# Mutating a nanobody against a PqqD family protein

The target was a PqqD family protein from Mycoplasmatota, and the sequence used may represent a single domain.

Target sequence: MRIKEGYILKDVANQYVVVPIGNEAINFNGMLRLNKTAKLLFEALLEEQEIEDLILLLKENYDISEEDALRDVKDFLTVLESKNILL

Starting nanobody: QVQLVESGGGLVQPGGSLRLSCAASGFTSDDYTIAWFRQAPGKEREGVSWLDIKSGATTYVDSVKDRFTISRHNANNTVYLQMNMLKPEDTAIYYCAAIITLESGTLPIDIIYWGQGTQVTVSS

Predicted complex (target, then binder):
Amino acid sequence: MRIKEGYILKDVANQYVVVPIGNEAINFNGMLRLNKTAKLLFEALLEEQEIEDLILLLKENYDISEEDALRDVKDFLTVLESKNILL
Amino acid sequence: QVQLVESGGGLVQPGGSLRLSCAASGFTSDDYTIAWFRQAPGKEREGVSWLDIKSGATTYVDSVKDRFTISRHNANNTVYLQMNMLKPEDTAIYYCAAIITLESGTLPIDIIYWGQGTQVTVSS
């Protein structure tokens, strides 16, 4: 799974914002504001990823159980799917 | 889909009043905040006032406290910003915004929707 073309990630004063550009602005008429953890996942998904890759990424960067990492990854992916941002 | 339509902007004398309206639609619950932001020429967009739809709680920046009042008409989902004692420094494009926080355990994500903006000009 991977982020569609036409989403850009900006870092403004320790806030991470995802903005649709071009044709994707028709698909999604808002923006996302992400915390640092969500930004890490979003950034990884600019390339093709499996759920296991995202779980490992969280465990490498945080002191978190595999169960908690799985829940966070699934919840994040659910949000992206609900806004039709994933390929 | 979420839509926000602002109205009520215009030209006003210093000390005057305006009431801005934000007609909001497309929400699936009451778990959201309506906010007013403004952007003065050459400045970054800044928050002005917030209304939590579920609780009714309101917040203001200090520069507008006691002059601006955010309120809601329950029957039609319209949020108002009453602006009194207007000053030239209040001149800006005013944007209505809707902020939805998606609670996902320890990983909250904010979704922000913007209106198109309405110009407020306070003549000096």

The site on the target comprised a strand, M31 to L34, its flanking loops, and helical residues including T37, A38, D72, D75, F76, V79 and K83. Numbering is sequential along each chain and follows no antibody scheme. All structures and outcomes here were predicted by computation, and none was measured in an experiment.

The starting nanobody engaged this site mainly through CDR3. Its D110 and I112 paired their backbones with target R33 and M31, while its I109 lay against hydrophobic side chains from both strand and helix. Each variant was made from the best design so far, called the parent.

## G105->F

G105->F scored below the parent. This CDR3 glycine had only grazed target D75, whereas the phenylalanine rested against target R71, and binder W114 picked up target M31. The added contacts brought no benefit, perhaps because the loop needs glycine's small size or backbone freedom here.

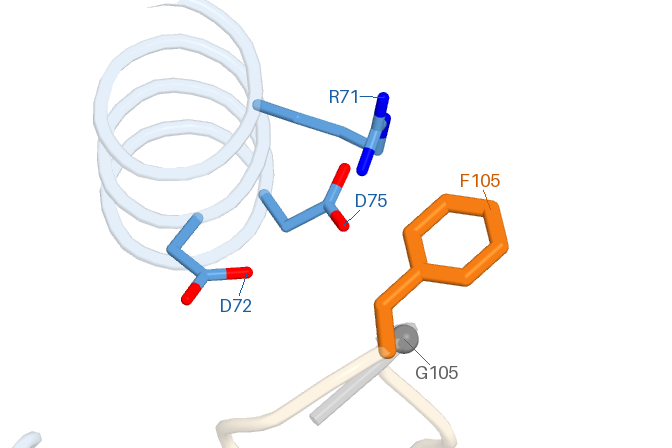
G105->F beside target R71, D72 and D75, with the old side chain in gray, the new one in orange and target residues in blue. These views use one predicted model apiece and draw its polar contacts as dashes; some don't hold up in repeat predictions, and the text doesn't count them.

## T28->A

T28->A, in the binder's CDR1, left the prediction essentially unchanged and was not kept. Neither side chain made a persistent contact with the target, which probably explains the indifference.

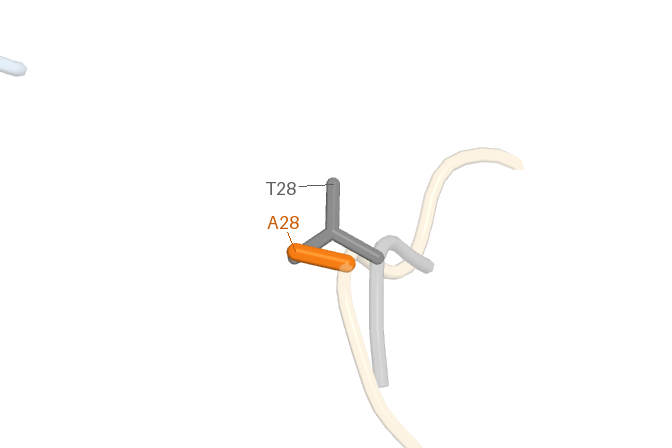
T28->A, with no target residue near enough to be drawn.

## L102->F

L102->F was predicted to improve binding and was carried forward. Both side chains at this CDR3 position leaned on target V79, and binder S104 gained a hydrogen bond to the backbone of target D72. The broader ring may have covered the valine better and helped seat the loop along the helix.

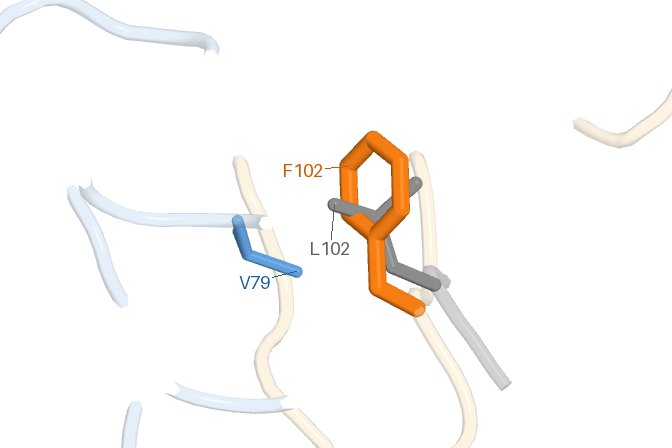
L102->F with target V79.

## I109->L

With I109->L, the design came out ahead in the prediction and became the new parent. Leucine gave up target L32 but retained L34, F76 and V79. Nearby, binder T106 reached target Y62, and binder L107 reached target L58 and V73. Since the two side chains are equal in size, the gain plausibly came from shape and from how the neighboring loop settled.

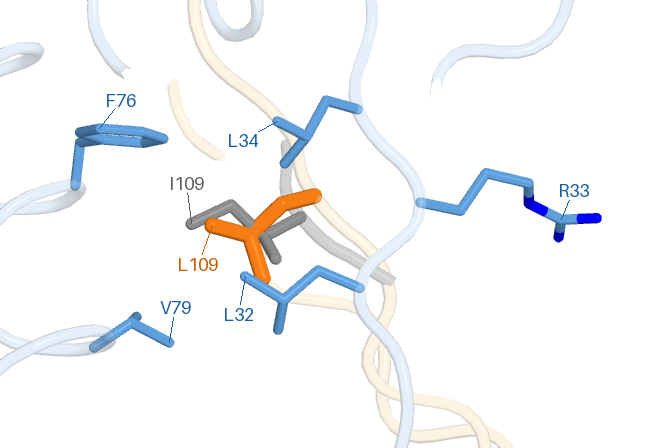
I109->L among target L32, R33, L34, F76 and V79.

## G105->F in the L102->F/I109->L parent

In this background, G105->F scored far below the parent. The glycine had brushed target D72, but with phenylalanine the nanobody could not be placed reliably, so there were no new contacts to interpret. Both attempts suggested that this part of the loop tolerates a bulky ring poorly.

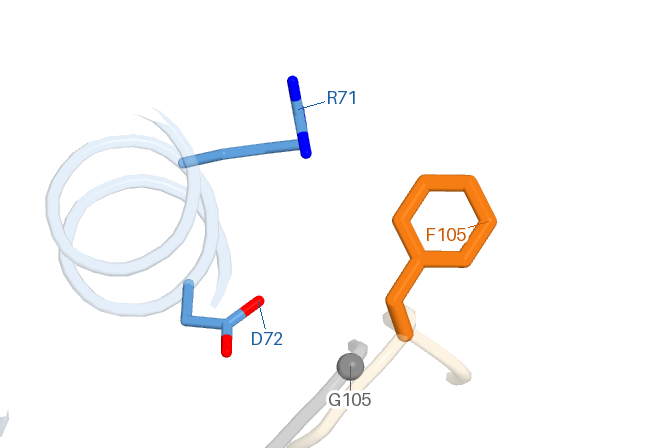
G105->F with target R71 and D72.

## L109->F

L109->F was predicted to impair binding. The ring touched target L34, F76 and V79, just as leucine had. However, binder T106 and L107 lost target Y62 and L58, and binder S104 moved its hydrogen bond from the target's D72 backbone to D75. The extra bulk may have displaced the adjoining loop.

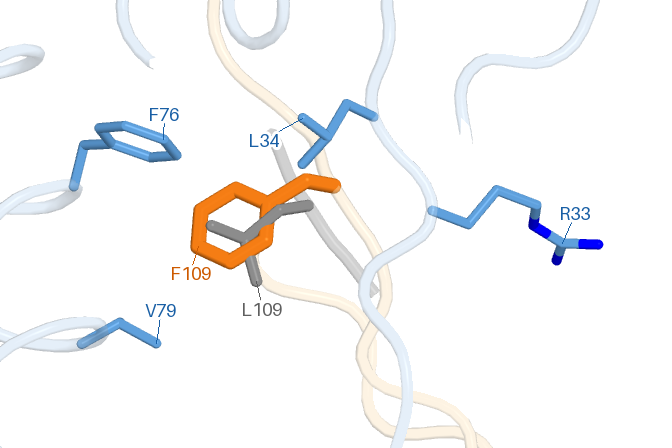
L109->F with target R33, L34, F76 and V79.

## P108->K

P108->K scored above the parent and was retained alongside L102->F/I109->L. Proline had simply rested on target N35, just beyond the strand. Lysine preserved that contact and added hydrogen bonding through its main chain, including to the N35 backbone. Proline lacks an amide hydrogen, so the benefit probably came from restoring an ordinary backbone, with no evident role for the charge.

Binder S104 also traded its bond to the target's D72 backbone for bonds to the D72 and D75 side chains, while binder T106 lost contacts with target Y62 and D72.

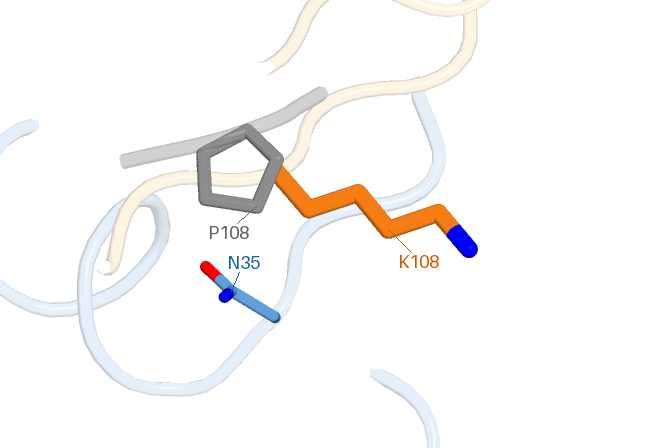
P108->K with target N35.

## I112->G

I112->G came out far behind in the prediction. The backbone bond to target M31 survived, but the packing against target R33 disappeared. Binder L109 also lost target V79, and the binder's N-terminal Q1 and V2 lost target N29. Backbone pairing alone seemed insufficient, and glycine's flexibility may have loosened the paired segment.

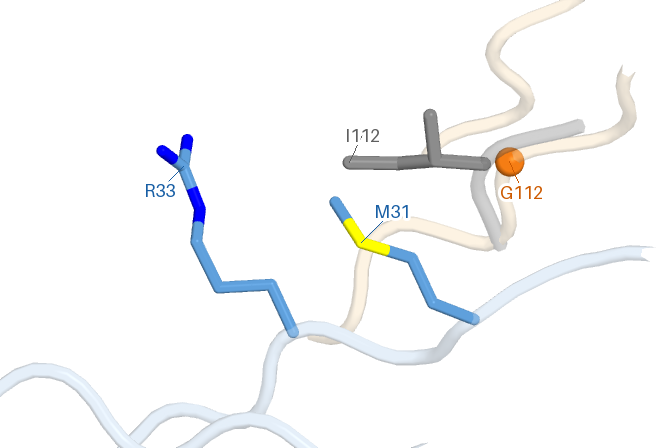
I112->G with target M31 and R33.

## Y113->P

Y113->P was predicted to impair binding severely. Tyrosine had lain across target F28, N29 and G30 and hydrogen-bonded to K83, whereas proline only skimmed N29 and G30. The nanobody shifted, taking its F102 off target V79 and bringing its framework F37 and E44 onto target M31 and I21. The tyrosine probably anchored the pose, although losing its side chain cannot be separated from imposing proline's rigid backbone.

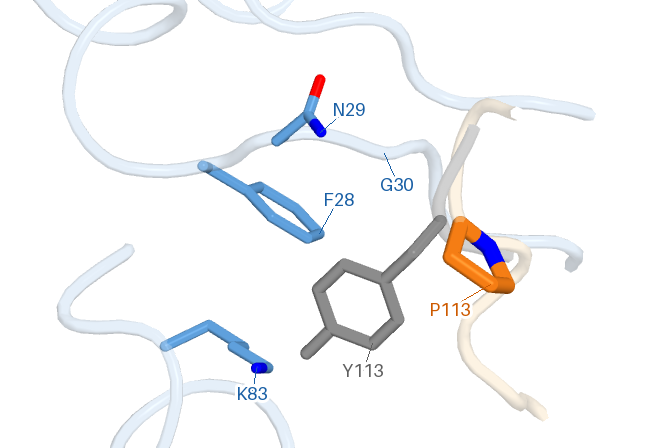
Y113->P with target F28, N29, G30 and K83.

## T106->N

T106->N scored about level with the parent, so threonine stayed. The backbone hydrogen bonds to target N35 and T37 persisted, while the side-chain bond to T37 gave way to packing. Binder L107 gained contacts with target T37, L41 and D72. Either the hydroxyl mattered little or these contacts offset its loss.

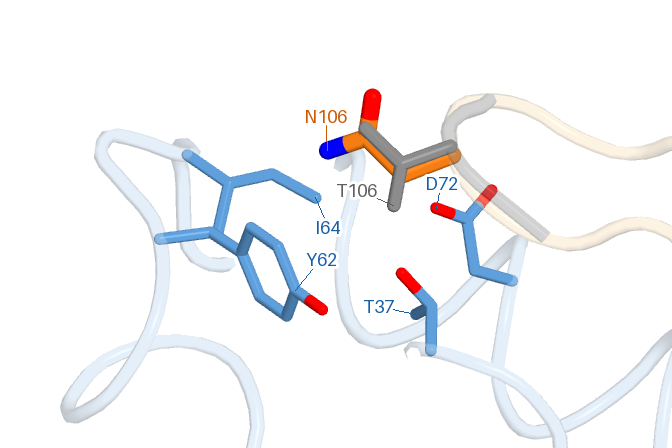
T106->N with target T37, Y62, I64 and D72.

## D110->L

D110->L made no appreciable difference to predicted binding and was not adopted. Leucine gave up the salt bridge to target R33 but still packed against that residue and paired with its backbone. Arginine has a long aliphatic stem, and hydrophobic contact with it may have substituted for the charge pair.

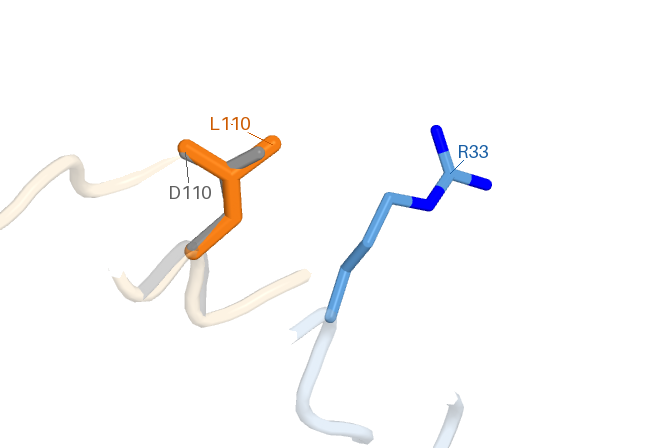
D110->L with target R33.

## L109->P

L109->P scored below the parent. Proline touched target L32, L34, F76 and V79, as leucine did in this parent, but binder S104 lost its hydrogen bonds to target D72 and D75. The cost may therefore have come from a constrained backbone altering the path of the loop.

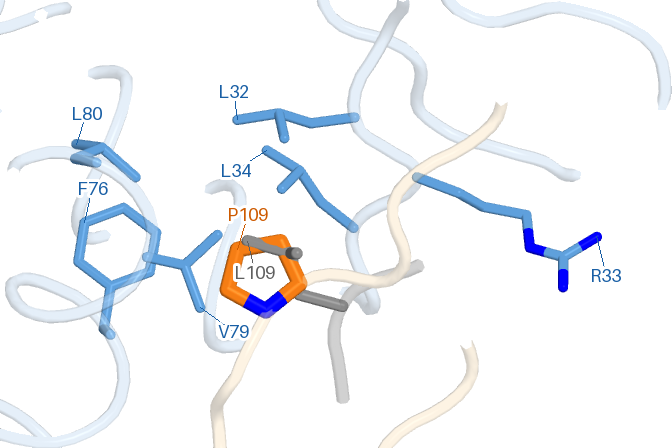
L109->P with target L32, R33, L34, F76, V79 and L80.

## L109->V

The prediction put L109->V roughly even with the parent, and leucine was kept. Valine held target L34 and F76 without reaching L32 or V79, while binder T106 gained hydrogen bonds to target D72. A smaller aliphatic residue thus seemed acceptable. Because valine is beta-branched like isoleucine, branching alone cannot explain leucine's earlier advantage.

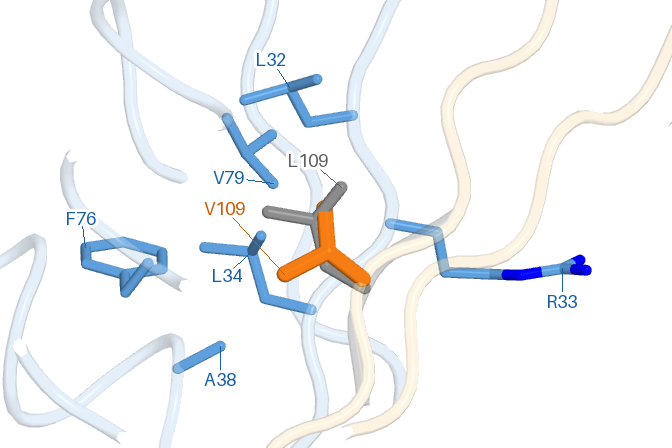
L109->V with target L32, R33, L34, A38, F76 and V79.

## I111->Y

I111->Y came out behind in the prediction. Isoleucine had contacted target F28, L32 and K83. Tyrosine kept the latter two and reached target V79 and I85, but left F28, and the binder's N-terminus lost target N29. The larger residue may have gained helix contacts at the expense of more useful ones on the target's loop.

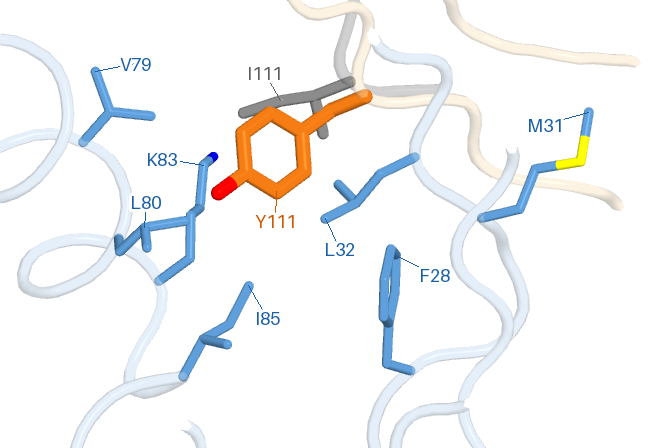
I111->Y with target F28, M31, L32, V79, L80, K83 and I85.

## D110->M

D110->M was predicted to impair binding. Methionine maintained the backbone pairing with target R33 but lost both the salt bridge and the packing. Set beside leucine, this suggested that the charge could be spared only if the replacement still lay against the arginine.

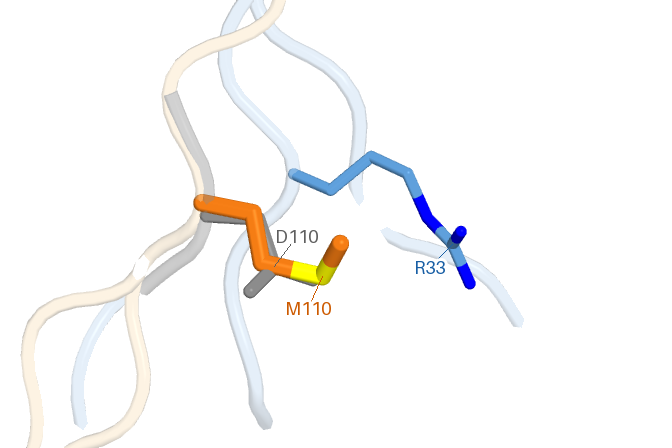
D110->M with target R33.

## D110->P

D110->P scored far below the parent. Aspartate had engaged target R33 through both backbone and side chain, whereas the proline variant gave no trustworthy arrangement of the complex. Proline cannot donate a backbone hydrogen bond, so it probably broke the strand pairing at its center.

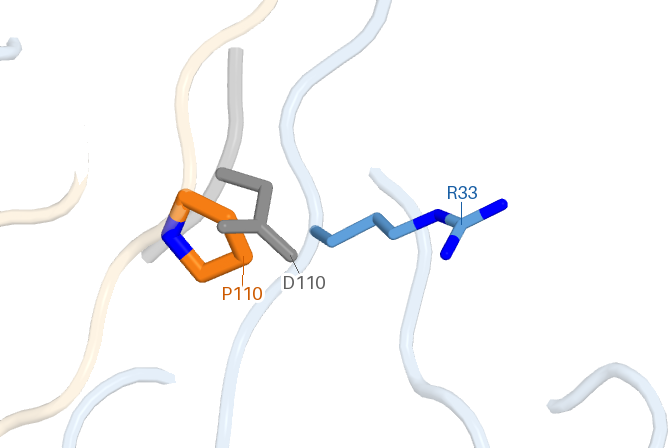
D110->P with target R33.

## I112->T

With I112->T, the design fell behind the parent in the prediction. Threonine kept the backbone bond to target M31, but its packing moved from target R33 to M31. Binder W114 gained a backbone bond to target N29 as the binder's N-terminus let go of it. As with glycine, losing hydrophobic contact with the arginine was a plausible cost.

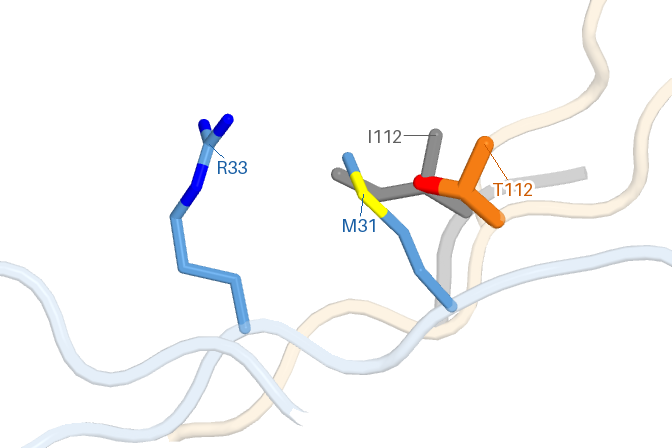
I112->T with target M31 and R33.

## L107->A

L107->A was predicted to impair binding. Leucine had spanned target A38 and F76, on separate helices, while alanine reached only T37 and A38. The methyl group was probably too short to fill that space, though contacts from the binder's N-terminus to target N29 and from its S104 to target D72 were also lost.

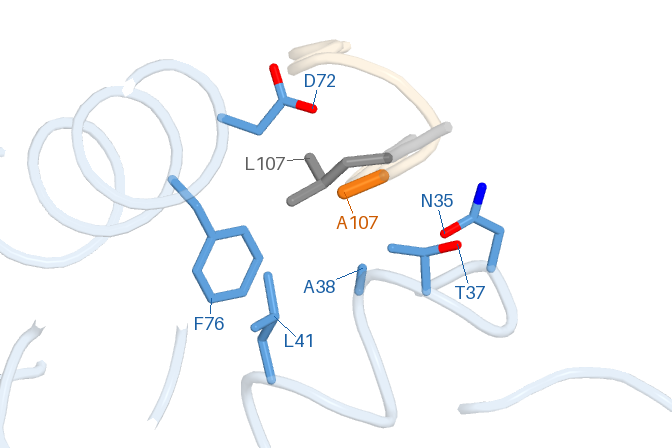
L107->A with target N35, T37, A38, L41, D72 and F76.

## D110->I

D110->I scored below the parent. Like methionine, isoleucine retained only the backbone bond to target R33, and some contacts with target N29 and D72 were lost elsewhere. Hydrophobicity alone appeared insufficient, since leucine was the only replacement that packed on the arginine and the only one that matched aspartate.

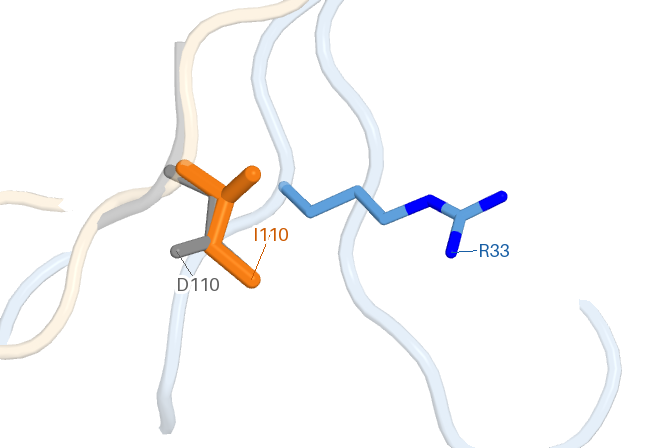
D110->I with target R33.

## The L102->F/P108->K/I109->L design

The best design carried L102->F/P108->K/I109->L, all in CDR3. It scored far above the starting nanobody, and its interface was predicted with moderate confidence.

Final sequence: QVQLVESGGGLVQPGGSLRLSCAASGFTSDDYTIAWFRQAPGKEREGVSWLDIKSGATTYVDSVKDRFTISRHNANNTVYLQMNMLKPEDTAIYYCAAIITFESGTLKLDIIYWGQGTQVTVSS

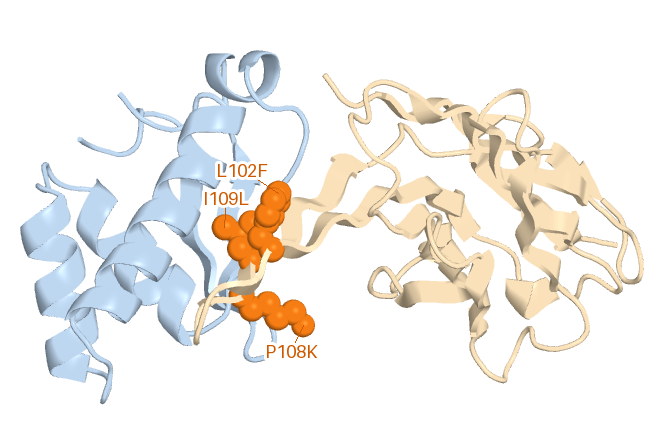
The whole final complex, with the target in pale blue, the binder in pale orange and the side chains changed from the start as orange spheres.

## What this target wants from a binder

The predictions favored an extended CDR3 whose positions 108, 110 and 112 paired with the backbone of target N35, R33 and M31. Lysine was preferred to proline at 108, probably for its backbone amide. Side-chain contact with target R33 also seemed valuable, supplied by aspartate or leucine at 110 and isoleucine at 112.

Toward the helices, the models favored phenylalanine at 102 against target V79, leucine at 107 reaching target F76, and leucine or valine at 109 against target L34 and F76. At the other end, binder I111 and Y113 were best retained against target F28 and K83. Position 106 accepted threonine or asparagine.

The predictions argued against proline at 108, 109, 110 or 113, against the aromatic rings tried at 105, 109 and 111, and against smaller side chains at 107 and 112. At 110, they disfavored side chains that no longer engaged target R33.